Q: The target is endodeoxyribonuclease RusA from Cereibacter.

Target sequence: MTVAFPCRIELPWPPKELSPNARPHRMVLAKRKREYRADCAWLAKAACGKLNAQRAELRFTFRPPDRKGRDKDNMIASIKAGIDGLADALGVDDRRFEMDFEIGEPVKNGAVIVEVTPA

Starting minibinder: EDELRRYMESLAESFADYYLRTGGSPEDVLFAMAAVFRRRLRLNGDDTNDAIFDYYYARMQYRFREYVRRLRRQR

This is the structural model for those sequences.
Amino acid sequence: MTVAFPCRIELPWPPKELSPNARPHRMVLAKRKREYRADCAWLAKAACGKLNAQRAELRFTFRPPDRKGRDKDNMIASIKAGIDGLADALGVDDRRFEMDFEIGEPVKNGAVIVEVTPA
Amino acid sequence: EDELRRYMESLAESFADYYLRTGGSPEDVLFAMAAVFRRRLRLNGDDTNDAIFDYYYARMQYRFREYVRRLRRQR
């Protein structure tokens, strides 16, 4: 069983508490970060597995849950814990990620699509 | 509904591929799959609805097992 690249990971839309505009209780925030990190790590493990590479190219497509205007920088900040989970699973330090971010068409409940290529 | 079904199917196939690649404990893989899926239900507002979870999880487990059997036969 081998993985073809780019491998595609479908991440859940980040919970609202991870938005930089949110003001959750400190313990709730910590829990949501741990959960999102763990889920993103598992999804990356399942889709891509550990990379045999020192660097990786990641292409993120945000598919928001509605057509409301959203700040791209806020969406990127909201998935920071998820990016940490990707690094955990792929076995590549996130400082070695070359990341590109775009906004795609909305989808019910949202999604963040990540296409991963070893570099 | 359609999106949740598609997600369930995709998750089952992805975790089945992982299981086949690693040869790990099926119990650990299924547990991780369940946790990911239940937290996904939270985004739908359904995370505390055990009937919805049980309905989809049963189908997800079945698809997991059938996908594993199919890939083993293709060898």
């Amino acid at each position: 069983m081998t993985v073809a690249f780019p491998c595609r990971i479908e991440l859940p839309w980040p919970p609202k508490e991870l938005s930089p505009n949110a003001r959750p209780h400190r313990m709730v925030l910590a829990k949501r970060k741990r959960e999102y990190r763990a889920d993103c790590a598992w999804l990356a493990k399942a889709a891509c597995g550990k990379l045999n590479a020192q660097r990786a190219e990641l292409r993120f497509t945000f598919r928001p849950p509605d057509r409301k205007g959203r700040d791209k920088d806020n969406m990127i900040a909201s998935i920071k814990a998820g990016i940490d989970g990707l690094a955990d699973a792929l076995g590549v330090d996130d400082r070695r990620f070359e990341m590109d971010f775009e906004i795609g068409e909305p989808v019910k409940n949202g999604a963040v699509i990540v296409e991963v290529t070893p570099a | 509904e359609d999106e949740l079904r598609r997600y369930m199917e995709s998750l089952a196939e992805s975790f089945a591929d992982y299981y086949l690649r690693t040869g790990g404990s099926p119990e650990d893989v299924l547990f991780a799959m369940a946790a990911v899926f239940r937290r996904r239900l939270r985004l739908n507002g359904d995370d505390t609805n055990d009937a919805i979870f049980d309905y989809y999880y049963a189908r997800m487990q079945y698809r997991f097992r059938e996908y594993v059997r199919r890939l083993r036969r293709q060898r």

All structures and changes in binding here are predictions, not measurements.

What does mutating binder tyrosine 18 to valine do?

A: Tyr18, in helix 1, rests against target Trp42, Lys45 and Ala46. The mutant is far inferior to the starting design by the score. It cannot be placed reliably on the target, probably because valine is too short to replace the ring.

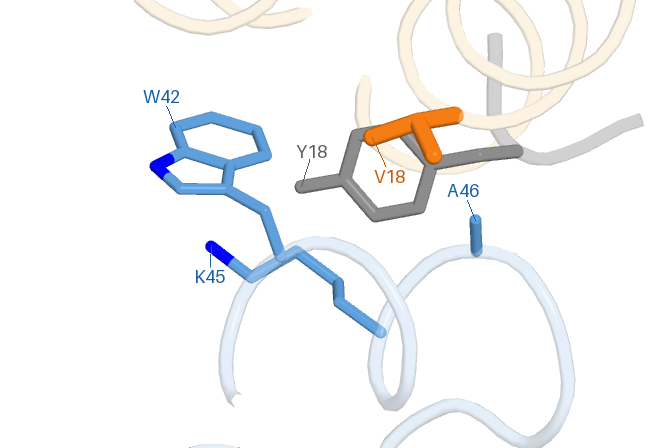
Tyrosine 18 (gray) to valine (orange), with target Trp42, Lys45 and Ala46 (blue). These views use one predicted model apiece and draw its polar contacts as dashes; the text goes by what most predictions agree on, which may be fewer bonds.

Q: And arginine 6 to threonine?

A: Arg6, in helix 1, forms a salt bridge with target Glu10. By the score, this mutant is inferior. Thr6 makes no lasting contact, suggesting that the charge pair matters.

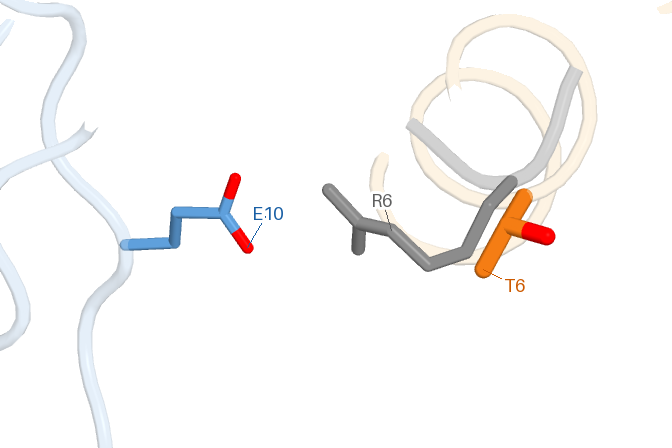
Arginine 6 to threonine, with target Glu10.

Q: What about arginine 39 to tyrosine with arginine 42 to glutamate?

A: These helix 2 arginines form salt bridges with target Asp39 and Glu35, respectively, though Arg42 also lies near the target's positive Arg32. The pair is far inferior by the score, with no dependable binding mode. Removing both positive charges and adding a negative one likely suits this acidic patch poorly.

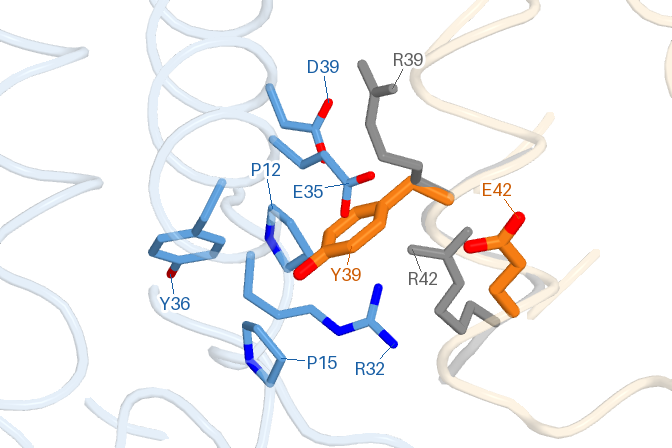
Arginine 39 to tyrosine and arginine 42 to glutamate, with target Arg32, Glu35 and Asp39.

Q: Leucine 11 to valine with arginine 42 to serine?

A: Leu11, in helix 1, grazes target Leu43, while Arg42 pairs with target Glu35. This mutant is far inferior by the score, and its placement is uncertain. Losing the salt bridge may be responsible, but so may shortening Leu11.

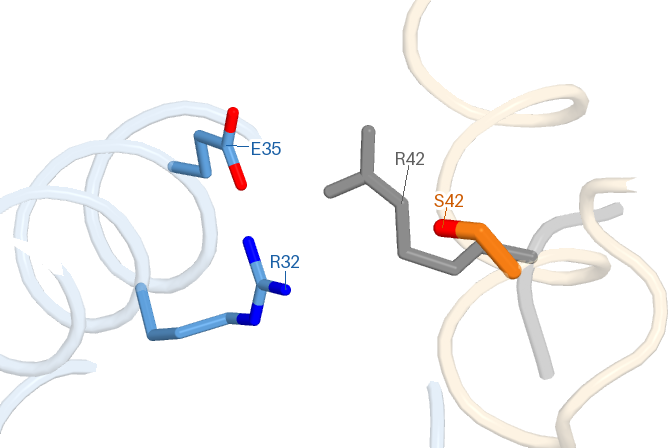
Arginine 42 to serine, with target Arg32 and Glu35.

Q: How does leucine 20 to lysine fare with asparagine 44 to glutamate?

A: Leu20, in helix 1, touches target Met1, and Asn44, in helix 2, hydrogen-bonds to target Asn109. The result is inferior by the score. Glu44 keeps that bond and lies against Asn109, but Lys20 loses Met1. Binder Arg21 also loses target Val3, and Arg42 its salt bridge, so the cost may be spread across the interface.

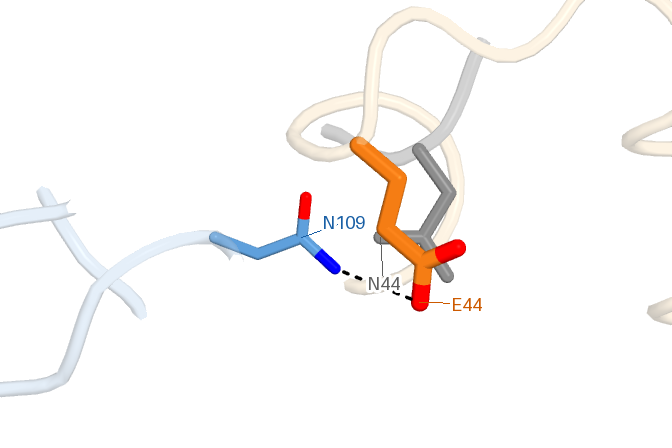
Asparagine 44 to glutamate, with target Asn109.

Q: Phenylalanine 15 to tyrosine with arginine 39 to alanine?

A: Phe15, in helix 1, sits against target Trp42 and Ala46, and Arg39 against target Glu35 and Asp39. By the score the mutant is far inferior, and no convincing complex emerges. Burying a hydroxyl or deleting a salt bridge could each explain it.

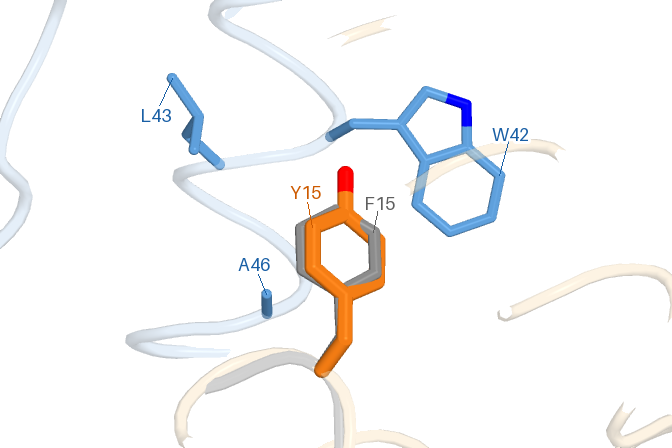
Phenylalanine 15 to tyrosine, overlaid on the earlier design's pose, with target Trp42, Leu43 and Ala46.

Q: What happens with arginine 21 to lysine?

A: Arg21, in helix 1, contacts target Met1 and Val3 and hydrogen-bonds to the backbone of target Lys45 and Ala46. Lysine is far inferior by the score, leaving the binder without a reliable position. Charge alone seems insufficient: arginine's broad guanidinium group can probably bridge backbone carbonyls that lysine cannot.

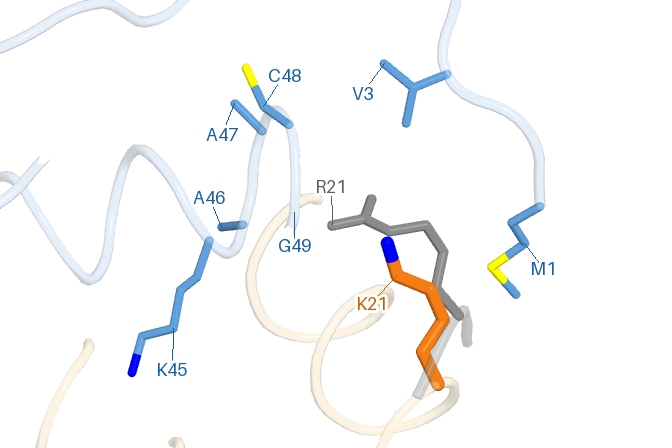
Arginine 21 to lysine, with target Met1, Val3, Lys45 and Ala46.

Q: Glutamate 1 to aspartate?

A: Glu1, in the opening loop, forms a salt bridge with target Lys108. The mutant is superior by the score and becomes the current lead. Asp1 has no stable target contact in this model, so the contacts do not explain the gain.

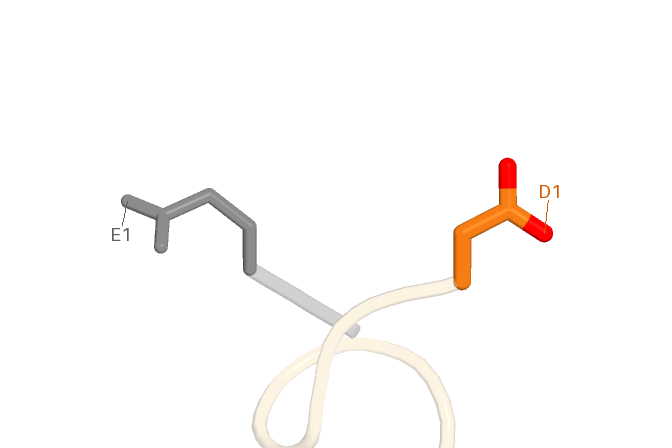
Glutamate 1 to aspartate, with the old binder overlaid on the new pose and no target residue close enough to show.

Q: Serine 14 to threonine with arginine 75 to glutamine?

A: In the current lead, Ser14 of helix 1 only brushes target Ala46 and Ala47, and the terminal Arg75 touches target Met1. This pair is far superior by the score, and both mutations are kept. Thr14 fits against both alanines, while Gln75 just reaches Met1. Threonine's extra methyl plausibly fills a gap, although neither mutation is tested alone.

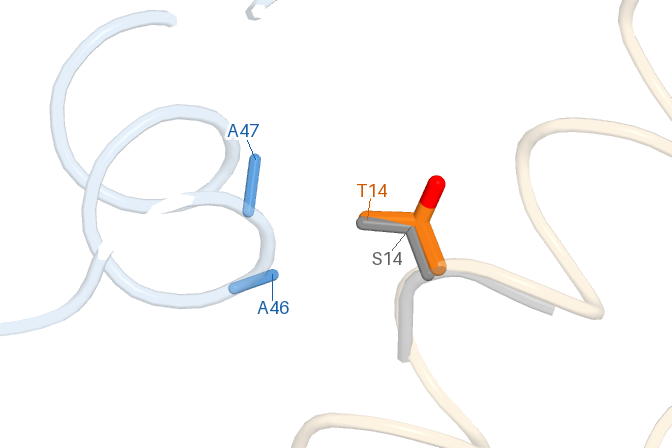
Serine 14 to threonine, with target Ala46 and Ala47.

Q: On that lead, tyrosine 18 to valine with arginine 42 to tryptophan?

A: Tyr18 still covers target Trp42, Lys45 and Ala46, while Arg42 meets target Arg32 and pairs with Glu35. The combination is far inferior by the score and has no trustworthy placement. Val18 was already damaging alone, so tryptophan's share is unclear.

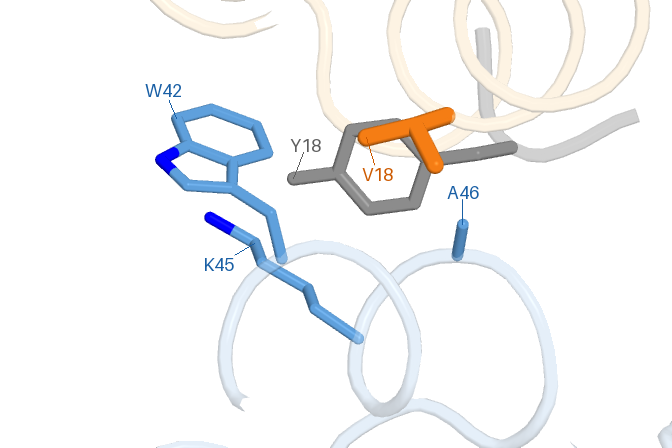
Tyrosine 18 to valine, with target Trp42, Lys45 and Ala46.

Q: Glutamine 61 to arginine?

A: Gln61, in helix 3, has no consistent target contact. The mutant is about level by the score and is not kept. Arg61 finds no partner either, which probably explains the indifference.

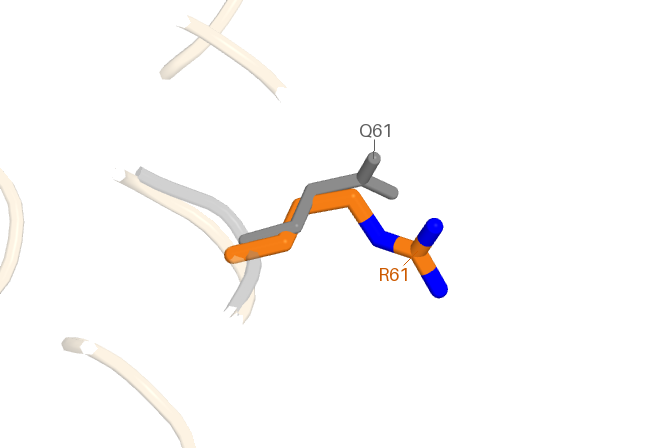
Glutamine 61 to arginine, with no target residue close enough to show.

Q: Proline 26 to alanine with leucine 43 to alanine?

A: Both are in helix 2, where Pro26 has no regular target partner and binder Leu43 touches target Asn109. By the score the mutant is comparable, so the current lead stays. Ala26 remains unengaged and Ala43 still reaches Asn109, suggesting that this contact needs little bulk.

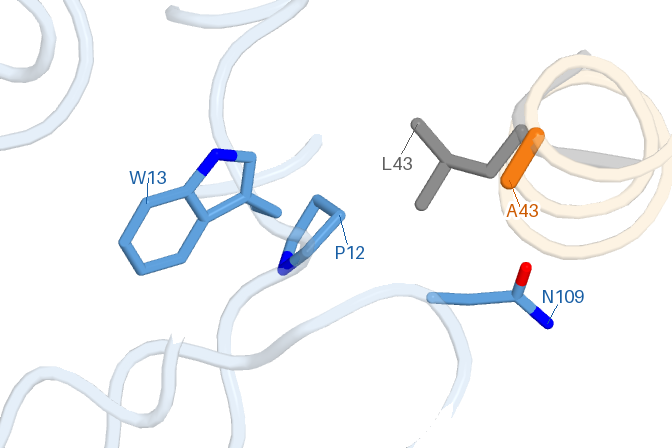
Leucine 43 to alanine, with target Pro12, Trp13 and Asn109.

Q: What of tyrosine 7 to leucine with arginine 40 to isoleucine?

A: Tyr7, in helix 1, leans on target Glu10. Arg40, in helix 2, skims target Pro12, Lys108 and Asn109. The mutant is far inferior by the score. Leu7 loses contact, Ile40 settles against Pro12, and binder Leu43 and Asn44 gain packing with target Pro15 and Asn109. Meanwhile, binder Val36 and Arg42 lose target Asp39 and Arg32, so helix 2 may shift unfavorably.

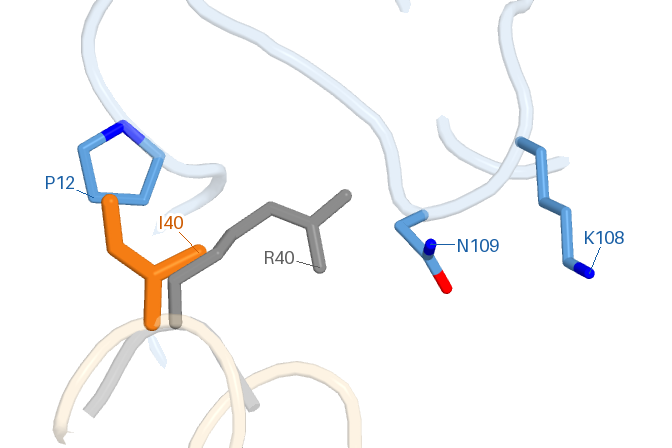
Arginine 40 to isoleucine, with target Pro12, Lys108 and Asn109.

Q: Leucine 11 to lysine?

A: Leu11 makes only glancing contact with target Leu43. By the score, lysine is far inferior, and the complex becomes ill-defined. So light a contact hardly explains this; perhaps the charge is partly buried or disturbs the binder's own packing.

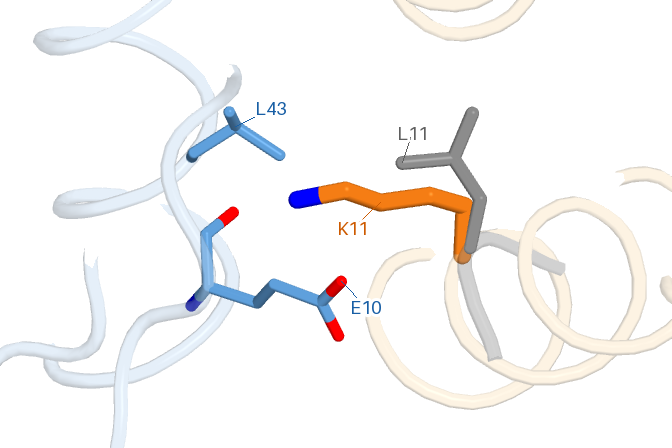
Leucine 11 to lysine, overlaid on the earlier design's pose, with target Glu10 and Leu43.

Q: Aspartate 1 to glutamate with glutamate 3 to asparagine?

A: In the current lead, Asp1 does form a salt bridge with target Lys108. Glu3, in helix 1, touches target Val107 and Lys108 near the like-charged Glu10. The mutant is inferior by the score. Glu1 scarcely reaches Lys108, while Asn3 hydrogen-bonds to its backbone. This fits the earlier preference for aspartate, though Asn3 may contribute.

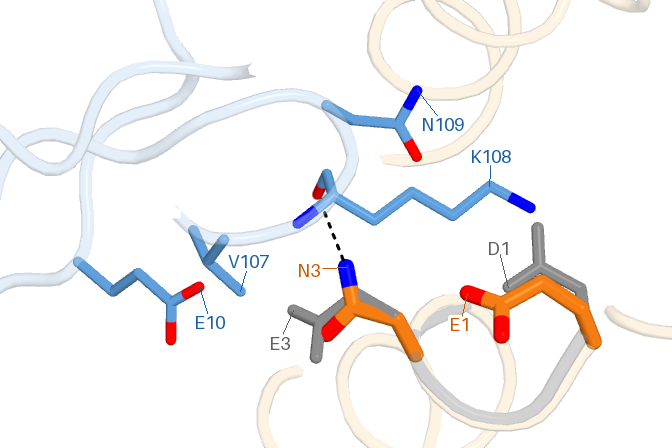
Aspartate 1 to glutamate and glutamate 3 to asparagine, with target Glu10, Val107, Lys108 and Asn109.

Q: Methionine 33 to alanine with valine 36 to isoleucine?

A: In helix 2, Met33 lacks a persistent target contact, and Val36 lies against target Asp39 and Leu43. The mutant is superior by the score and becomes the current lead. Ile36 keeps the same partners, and Ala33 has none. Binder Glu3 moves away from target Glu10 and hydrogen-bonds to target Asn109, while binder Tyr7 and Arg42 lose packing. A fuller fit at position 36 or less repulsion could help, but the mutations cannot be separated.

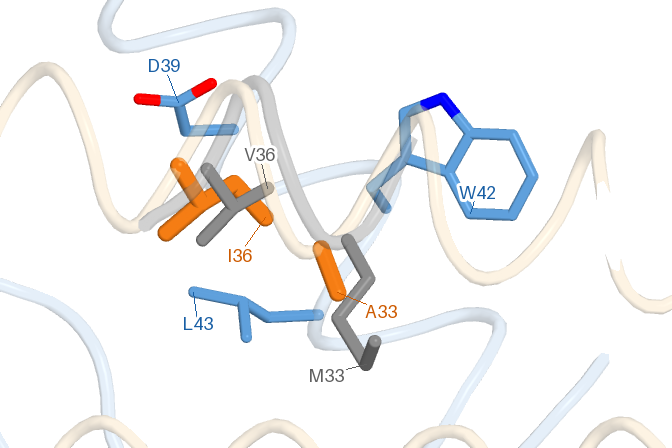
Methionine 33 to alanine and valine 36 to isoleucine, with target Asp39, Trp42 and Leu43.

Q: Which design is best overall?

A: That lead, carrying Asp1, Thr14, Ala33, Ile36 and Gln75. It is far superior to the start by the score, with a confidently predicted interface.

Its sequence: DDELRRYMESLAETFADYYLRTGGSPEDVLFAAAAIFRRRLRLNGDDTNDAIFDYYYARMQYRFREYVRRLRRQQ

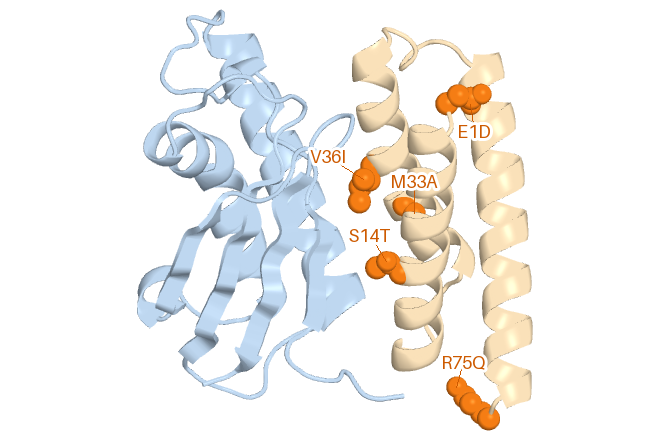
The final complex, with the target pale blue, the binder pale orange and the changed side chains as orange spheres.

Q: What does this target want from a binder?

A: The predictions favor a nonpolar center against target Trp42, Leu43, Ala46 and Ala47, supplied by the binder's aromatic Phe15 and Tyr18, small Ala32, and branched Thr14 and Ile36, though the last two each arrived with another mutation. Around it they favor binder arginines: Arg21 for the backbone of target Lys45 and Ala46, Arg6 for target Glu10, and, judging only from paired mutations, Arg39 and Arg42 for target Asp39 and Glu35. Aspartate is preferred to glutamate at binder position 1.

They disfavor shrinking Tyr18 to valine, putting lysine at position 11 or 21, removing the arginines that face acidic residues, and replacing Tyr7 and Arg40 together with aliphatic side chains.